# Side-chain swaps in a nanobody against a rhodanese domain-containing protein

The target is a rhodanese domain-containing protein from Actinomycetota: MGDIPQVPATELPDDFTDEPGRVLLDVREDDEWNAGHVRGALHIPLGEIPARLDEIDLDSELLVICHSSGRSMRVLQYLEQVGVDGSCVRGGMLAWLENEKPVQTGSGDSRSSDAGSSGDAK

The starting binder is a nanobody (VHH): QVQLQESGGGLVQPGGSLRLSCAASGFTDSGYVMYWVRQAPEKGLEWVSTISGDGATTYYKESVKGRFTVSRDNAKNTLYLQMNSLKPEDAAQYYCATVEIDKDENFILYRGQGTQVTVSS

Folding the sequences together gives this model.
């Protein structure tokens, strides 16, 4: 019985941009991603994973996040079948936000949130 | 129906080479990502290599990088793994694999029966 490890959000960096050898994979839908996601995460909606597996460095330490945990566990159970171990972020983006960890909005763009960001001097 | 069949395994001495093949049938779309995975006796599955659908992007487990080369010929629906500088720790049953998600969001794994690689001095 493959018990998939779970990692609390509080043990993870706030930003995965400079985390060599680690991948945070967000498997939520586009609208959920755009509403707020972890900076530096890799976004592949669950339904697109088989067609986009080449985007994941499978030799990395893999962490998977969704809204809570259901989708992440389905992805990790599948990846176990192809010899890839990974961990689920416990409680997903809900727990991330509950612990006041930062998020980025938009389509993976590093721009600030919609409030006054486009075209404005900051 | 997707079917995968591996071949090319055998017995080699350390430092030797083997070329594995994976014949695929039942695909109507050459865009599937393909994997090589392996399993040594009494061990779990271990990912070895990934190749993109068009063959342009490849990834390798660190322990095989520089020694193994994955490639594909989509006109022949065949996946290859060239294994050079083989070590005793490379001995395993080798499988090619792919996966798809059906319309009910189930992951469906396709994997062959495997081909045995034995490395002994």
């Amino acid at each position: 019985m493959g018990d998939i490890p779970q990692v609390p959000a509080t043990e993870l960096p706030d930003d995965f941009t400079d985390e060599p050898g680690r991948v945070l994979l967000d498997v939520r839908e586009d609208d959920e991603w755009n509403a707020g996601h972890v900076r530096g995460a890799l976004h592949i909606p669950l339904g697109e994973i088989p067609a986009r597996l080449d985007e994941i460095d499978l030799d990395s330490e893999l962490l998977v996040i969704c809204h809570s945990s259901g989708r992440s566990m389905r992805v990790l159970q599948y990846l176990e079948q192809v010899g890839v171990d990974g961990s689920c972020v416990r409680g997903g983006m809900l727990a991330w936000l509950e612990n006041e960890k930062p998020v980025q909005t938009g389509s993976g763009d590093s721009r600030s949130s919609d409030a006054g960001s486009s075209g404005d001097a900051k | 129906q997707v079917q995968l069949q591996e071949s090319g395994g055998g017995l080699v001495q350390p430092g030797g080479s083997l070329r594995l093949s994976c014949a695929a049938s039942g695909f109507t779309d050459s865009g599937y990502v393909m994997y090589w995975v392996r399993q040594a006796p009494e061990k779990g599955l271990e990912w070895v290599s990934t190749i993109s659908g068009d063959g342009a992007t490849t990834y390798y487990k660190e322990s095989v990088k520089g020694r193994f080369t994955v490639s594909r010929d989509n006109a022949k629906n065949t996946l290859y793994l060239q294994m050079n500088s083989l070590k005793p720790e490379d001995a395993a049953q080798y499988y090619c694999a792919t996966v798809e998600i059906d319309k009910d969001e189930n992951f469906i794994l396709y994997r062959g029966q495997g081909t045995q690689v034995t490395v002994s001095s």

The site combines a largely hydrophobic helical surface of the target (L46, P50, L53, V75, Y78, V82) with nearby loops and the charged residues E29, D54, D57, D59 and R74. The binder's CDR3 covers the area around target P50 and Y78, CDR1 meets L53 and V82, CDR2 meets D54, and the framework lies against the loops at L58 and G83. Numbering is sequential along each chain and follows no antibody scheme.

All structures here are computed models, and the outcomes are predictions drawn from them rather than measurements. Each trial alters the working design, meaning the best binder so far, and is compared with it.

1. F107N/L109N makes predicted affinity fall sharply. In the starting CDR3, F107 nestles among target L46, I49, P50, R74, V75 and Y78, while L109 rests against target Q81. The variant cannot be placed reliably, so its contacts are unknown. Small polar amides probably replace the hydrophobic packing poorly, though the two swaps cannot be judged separately.

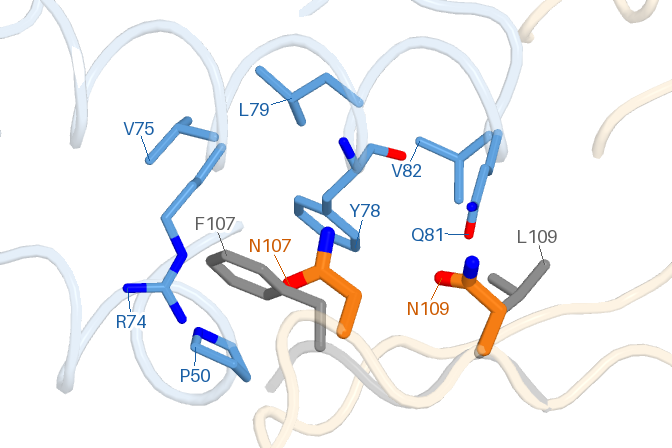
F107N/L109N laid onto the earlier pose near target P50, Y78 and Q81, with old side chains gray, new ones orange and target residues blue. Each close-up shows one of several predicted models, with close polar atoms joined by dashes; some don't hold up in repeat predictions, and the text doesn't count them.

2. E105K leaves predicted binding essentially unchanged. The CDR3 glutamate touches target L46 and forms a salt bridge with R74. Lysine pairs with target E29 instead and keeps the backbone hydrogen bond to R74, so one ion pair may simply substitute for the other. The swap is not kept.

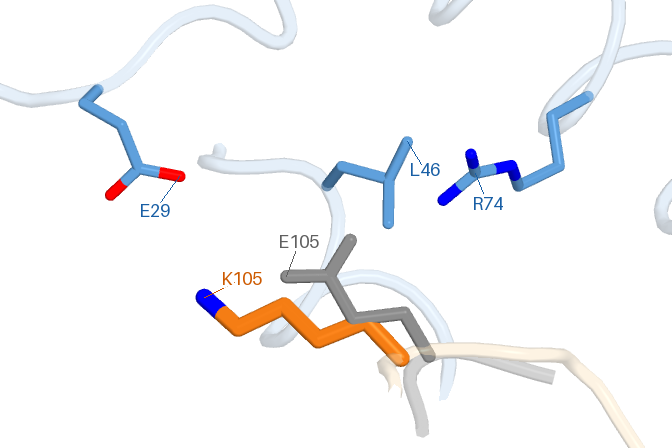
E105K with target E29, L46 and R74.

3. Y35F/F107G comes out far behind in the prediction. Y35 in CDR1 loses the hydroxyl that hydrogen-bonds to target Y78, and binder position 107 loses its whole ring. No dependable binding geometry emerges. An emptied hydrophobic patch is a plausible cause, but the missing hydroxyl may contribute.

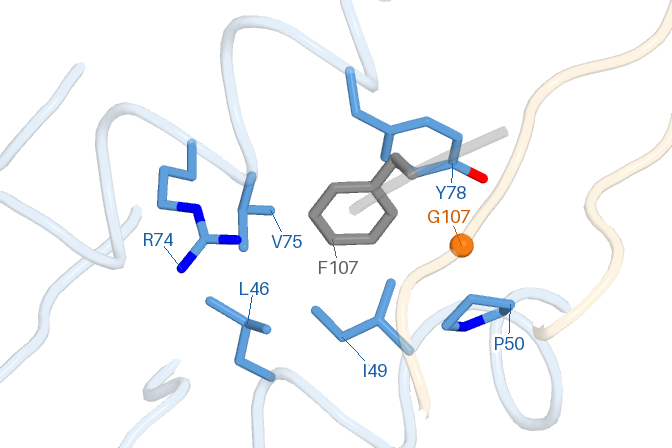
F107G laid onto the earlier pose, among target L46, P50, V75 and Y78.

4. With E105G, predicted affinity stays about level. Glycine gives up the contact with target L46 and the salt bridge with R74, yet its backbone still bonds to R74. The glutamate side chain therefore seems to add little overall. The starting binder remains the working design.

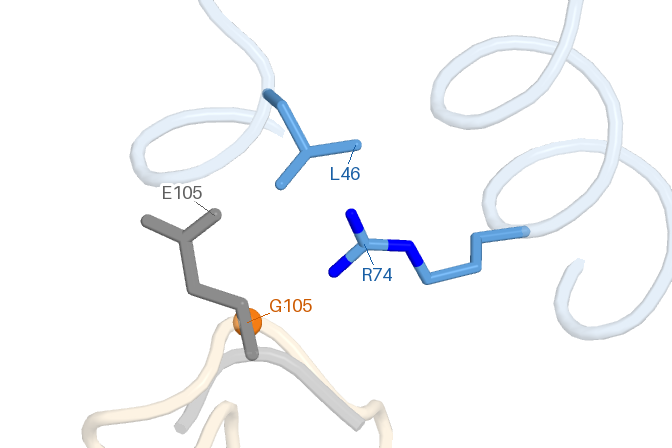
E105G beside target L46 and R74.

5. Y35R is predicted to bind worse. Arginine preserves the tyrosine's contacts with target L53, V82 and Y78 and adds a hydrogen bond to the P50 backbone. However, framework W47 loses its backbone hydrogen bond with target G83 and its contacts with D59 and V84. Fitting a long, charged side chain here may displace the neighbouring framework.

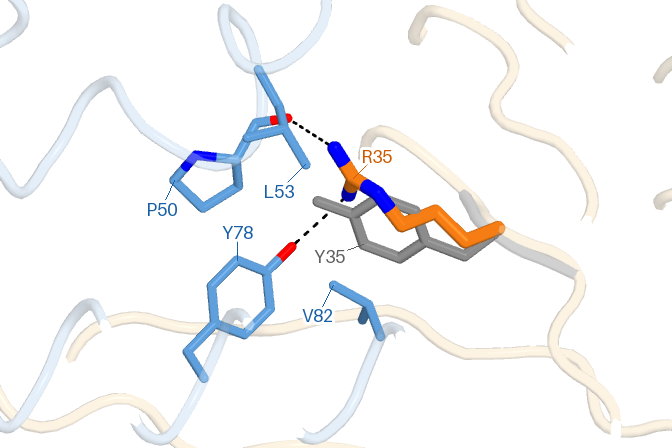
Y35R near target P50, L53, Y78 and V82, with the old binder laid onto the new pose.

6. Y59H/E105W makes no appreciable difference to predicted binding. In CDR2, histidine retains the hydrogen bond to the target D54 backbone but no longer reaches D57. Tryptophan gives up the salt bridge with target R74 and spreads over L46 and G47. These changes may each be minor or may cancel, and neither is carried forward.

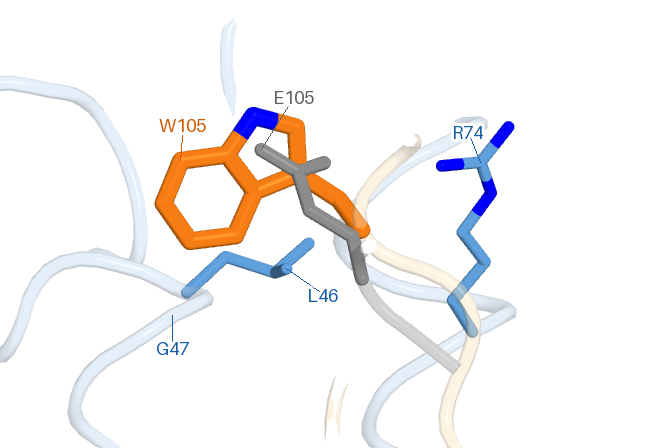
E105W with target L46, G47 and R74.

7. L109V raises predicted affinity greatly. Leucine touches only target Q81, whereas valine meets Y78 as well. Binder Y35 also settles against target Y78, and framework R111 gains a hydrogen bond to the target Q81 backbone, although binder W47 and S52 lose touch with target D59 and D54, respectively. The shorter side chain probably lets the binder sit closer to this helix. L109V joins the working design.

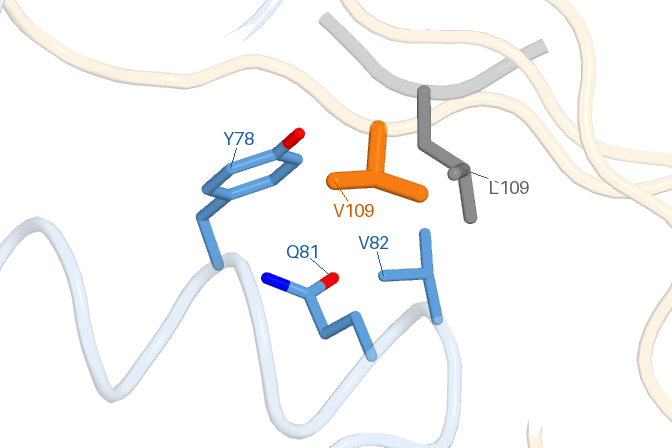
L109V beside target Y78, Q81 and V82.

8. Predicted binding is reduced by V33I/N106E. In the working design, V33 of CDR1 touches target P50, while isoleucine contacts A51, L53 and D54 instead. In CDR3, N106 only grazes target R74, and glutamate makes a salt bridge with it. These apparent gains do not explain the decline.

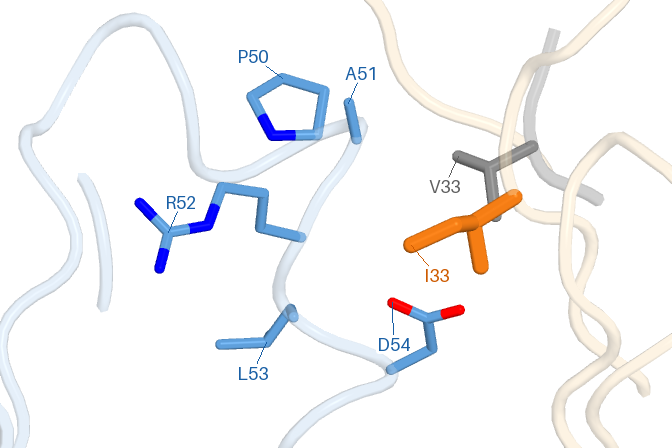
V33I with target P50, A51, L53 and D54.

9. With V99Y, the modelled interface deteriorates severely. V99 in CDR3 fits against target P50 and Y78, and the tyrosine variant has no trustworthy placement. The space probably suits a compact hydrophobic group and cannot take a phenol ring.

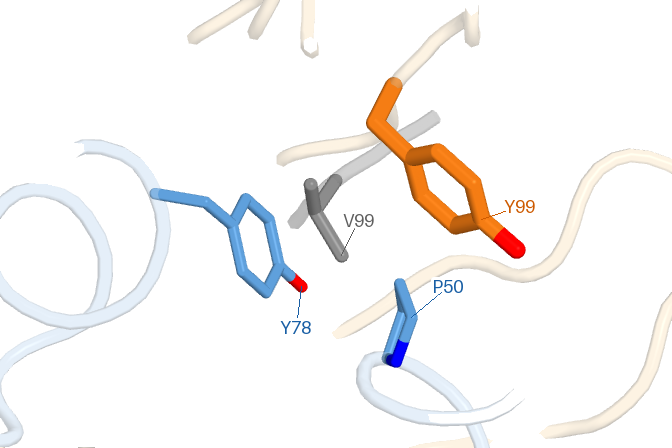
V99Y near target P50 and Y78.

10. I101V/N106P comes out behind in the prediction. Shortening CDR3 residue 101 keeps its contact with target P50 but loses G47, while proline, like asparagine, hardly reaches target R74. Binder E105 loses its backbone bond to R74, and binder Y35 its packing against target Y78. Either the reduced bulk or proline's constraint on the loop could be responsible.

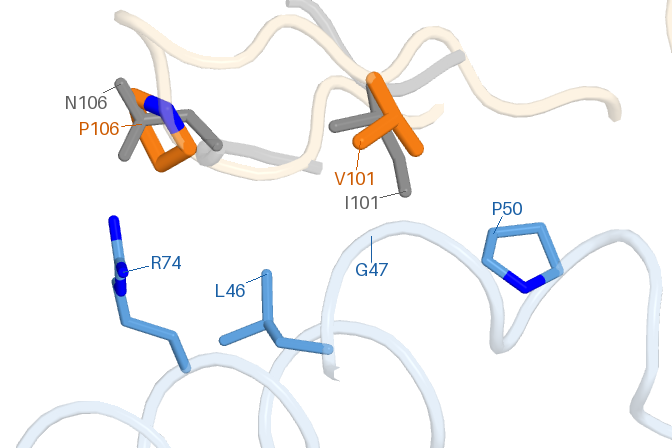
I101V/N106P with target L46, G47, P50 and R74.

11. F107I is predicted to bind far worse. Phenylalanine spans target L46, P50, R74, V75 and Y78, but isoleucine reaches only Y78. This single swap suggests that hydrophobicity is not enough, and that the patch needs the reach and flat face of the ring.

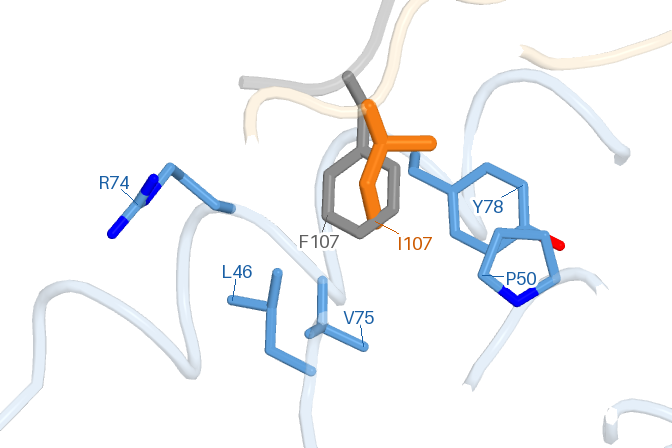
F107I among target L46, P50, R74, V75 and Y78.

12. Predicted affinity falls with T50V/I101R. In CDR2, valine firms up a marginal contact with target L53. Arginine at binder position 101 keeps target G47 but loses P50, and the backbone bond from binder E105 to target R74 disappears. Poorer hydrophobic cover of P50 is a reasonable suspect, although neither swap is tested alone.

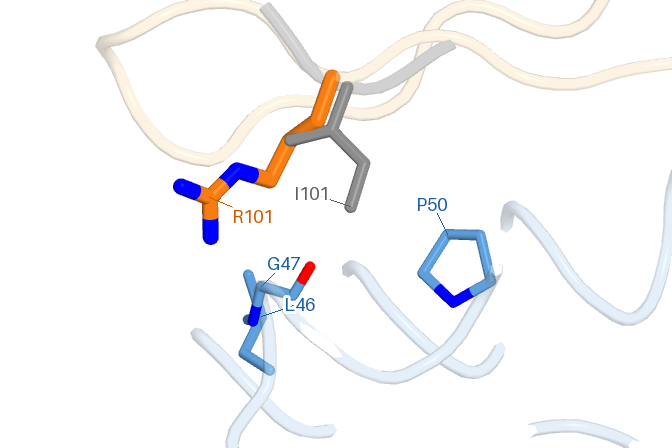
I101R near target L46, G47 and P50.

13. N106I/F107W strongly reduces predicted binding. Isoleucine makes no lasting target contact, where asparagine had only a faint one. Tryptophan covers much the same patch as phenylalanine, adding target I49 and losing R74, while binder Y35 no longer leans on target Y78. The larger ring may wedge the surfaces apart, or isoleucine may alter the loop.

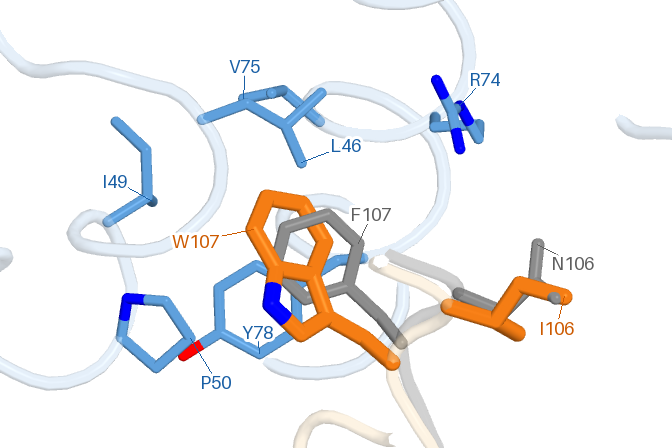
N106I/F107W with target L46, I49, P50, R74, V75 and Y78.

14. Y35F, now on its own, is predicted to bind worse. Phenylalanine keeps target L53 and V82 and picks up L58, but loses both the hydrogen bond and the packing with Y78. New contacts from binder W47, S52 and I101 apparently fail to compensate, which points to a useful role for the hydroxyl.

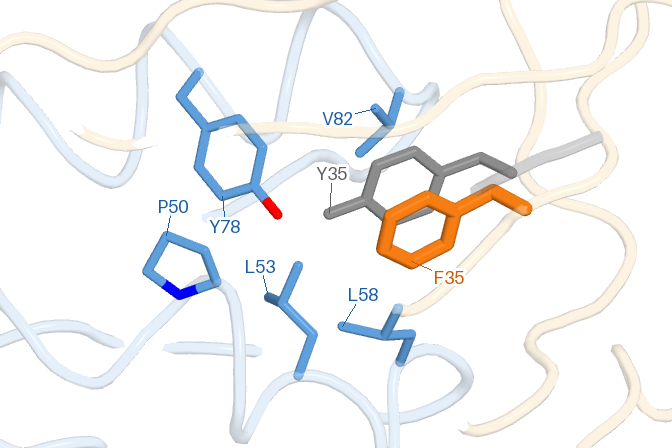
Y35F beside target L53, L58, Y78 and V82.

15. With D104F/E105K, the modelled interface improves. CDR3 residue 104 only skims target R74, before and after. Lysine keeps the contact with target L46 and the backbone bond to R74, giving up the salt bridge but removing a negative charge close to target E29. Binder Y59 gains hydrogen bonds to the backbone of target I56 and L58. A less acidic loop may suit this site, but E105K alone was neutral in the starting binder, so neither swap can take sole credit. Both enter the working design.

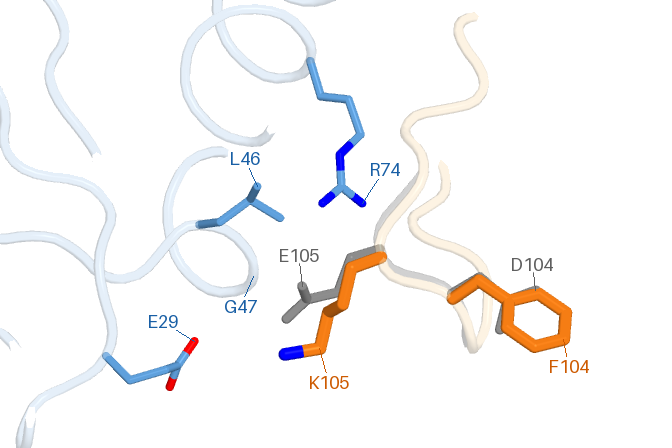
D104F/E105K with target E29, L46, G47 and R74.

16. V33F/N106D brings a steep fall in predicted affinity. Phenylalanine presses against target P50 and A51, which valine now only brushes, and aspartate turns a faint contact with target R74 into a salt bridge. Elsewhere, binder Y35 and T57 lose their packing against target Y78 and D54, respectively, and binder Y59 loses its bond to target I56. The local gains may come at the cost of the wider fit. Neither swap is kept.

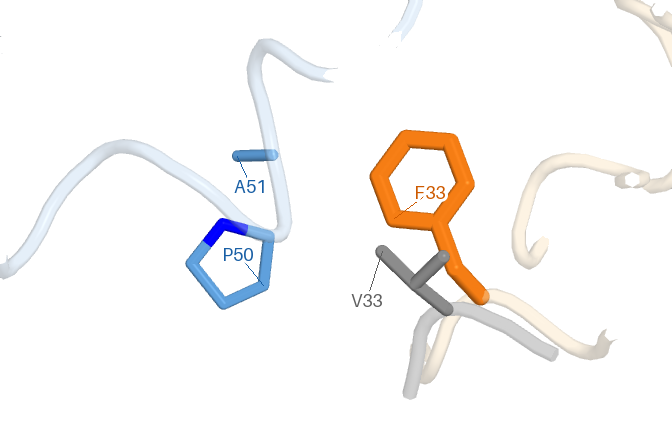
V33F beside target P50 and A51.

The best design overall carries D104F/E105K/L109V and is predicted to bind far better than the start, with a confidently modelled interface: QVQLQESGGGLVQPGGSLRLSCAASGFTDSGYVMYWVRQAPEKGLEWVSTISGDGATTYYKESVKGRFTVSRDNAKNTLYLQMNSLKPEDAAQYYCATVEIDKFKNFIVYRGQGTQVTVSS

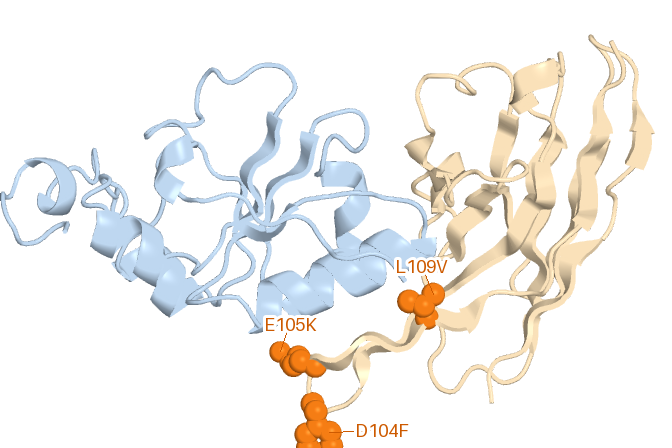
The whole final complex, with the target pale blue, the binder pale orange and the side chains of D104F/E105K/L109V as orange spheres.

For this target, the predictions favor a closely fitted hydrophobic core around its P50 and Y78. On the binder, that means phenylalanine at 107, compact valines at 99 and 109, and probably isoleucine at 101, which is changed only in pairs. Tyrosine is preferred at 35, seemingly because it supplies both a ring and a hydrogen bond. Around this core, binder W47, Y59 and R111 hydrogen-bond to the target backbone, and binder K61 pairs with target D59. Binder position 105 accepts very different side chains while its backbone bonds to target R74, and the favored combination there is F104 with K105.

The predictions argue against shrinking the binder's F107, putting a large ring at 99, or replacing Y35 with phenylalanine or arginine. Paired swaps that enlarge 107, or that add bulk at 33 along with an acid at 106, also fare poorly. An added salt bridge or local contact does not by itself improve predicted binding, so the fit against target P50 and Y78 is the first thing to preserve.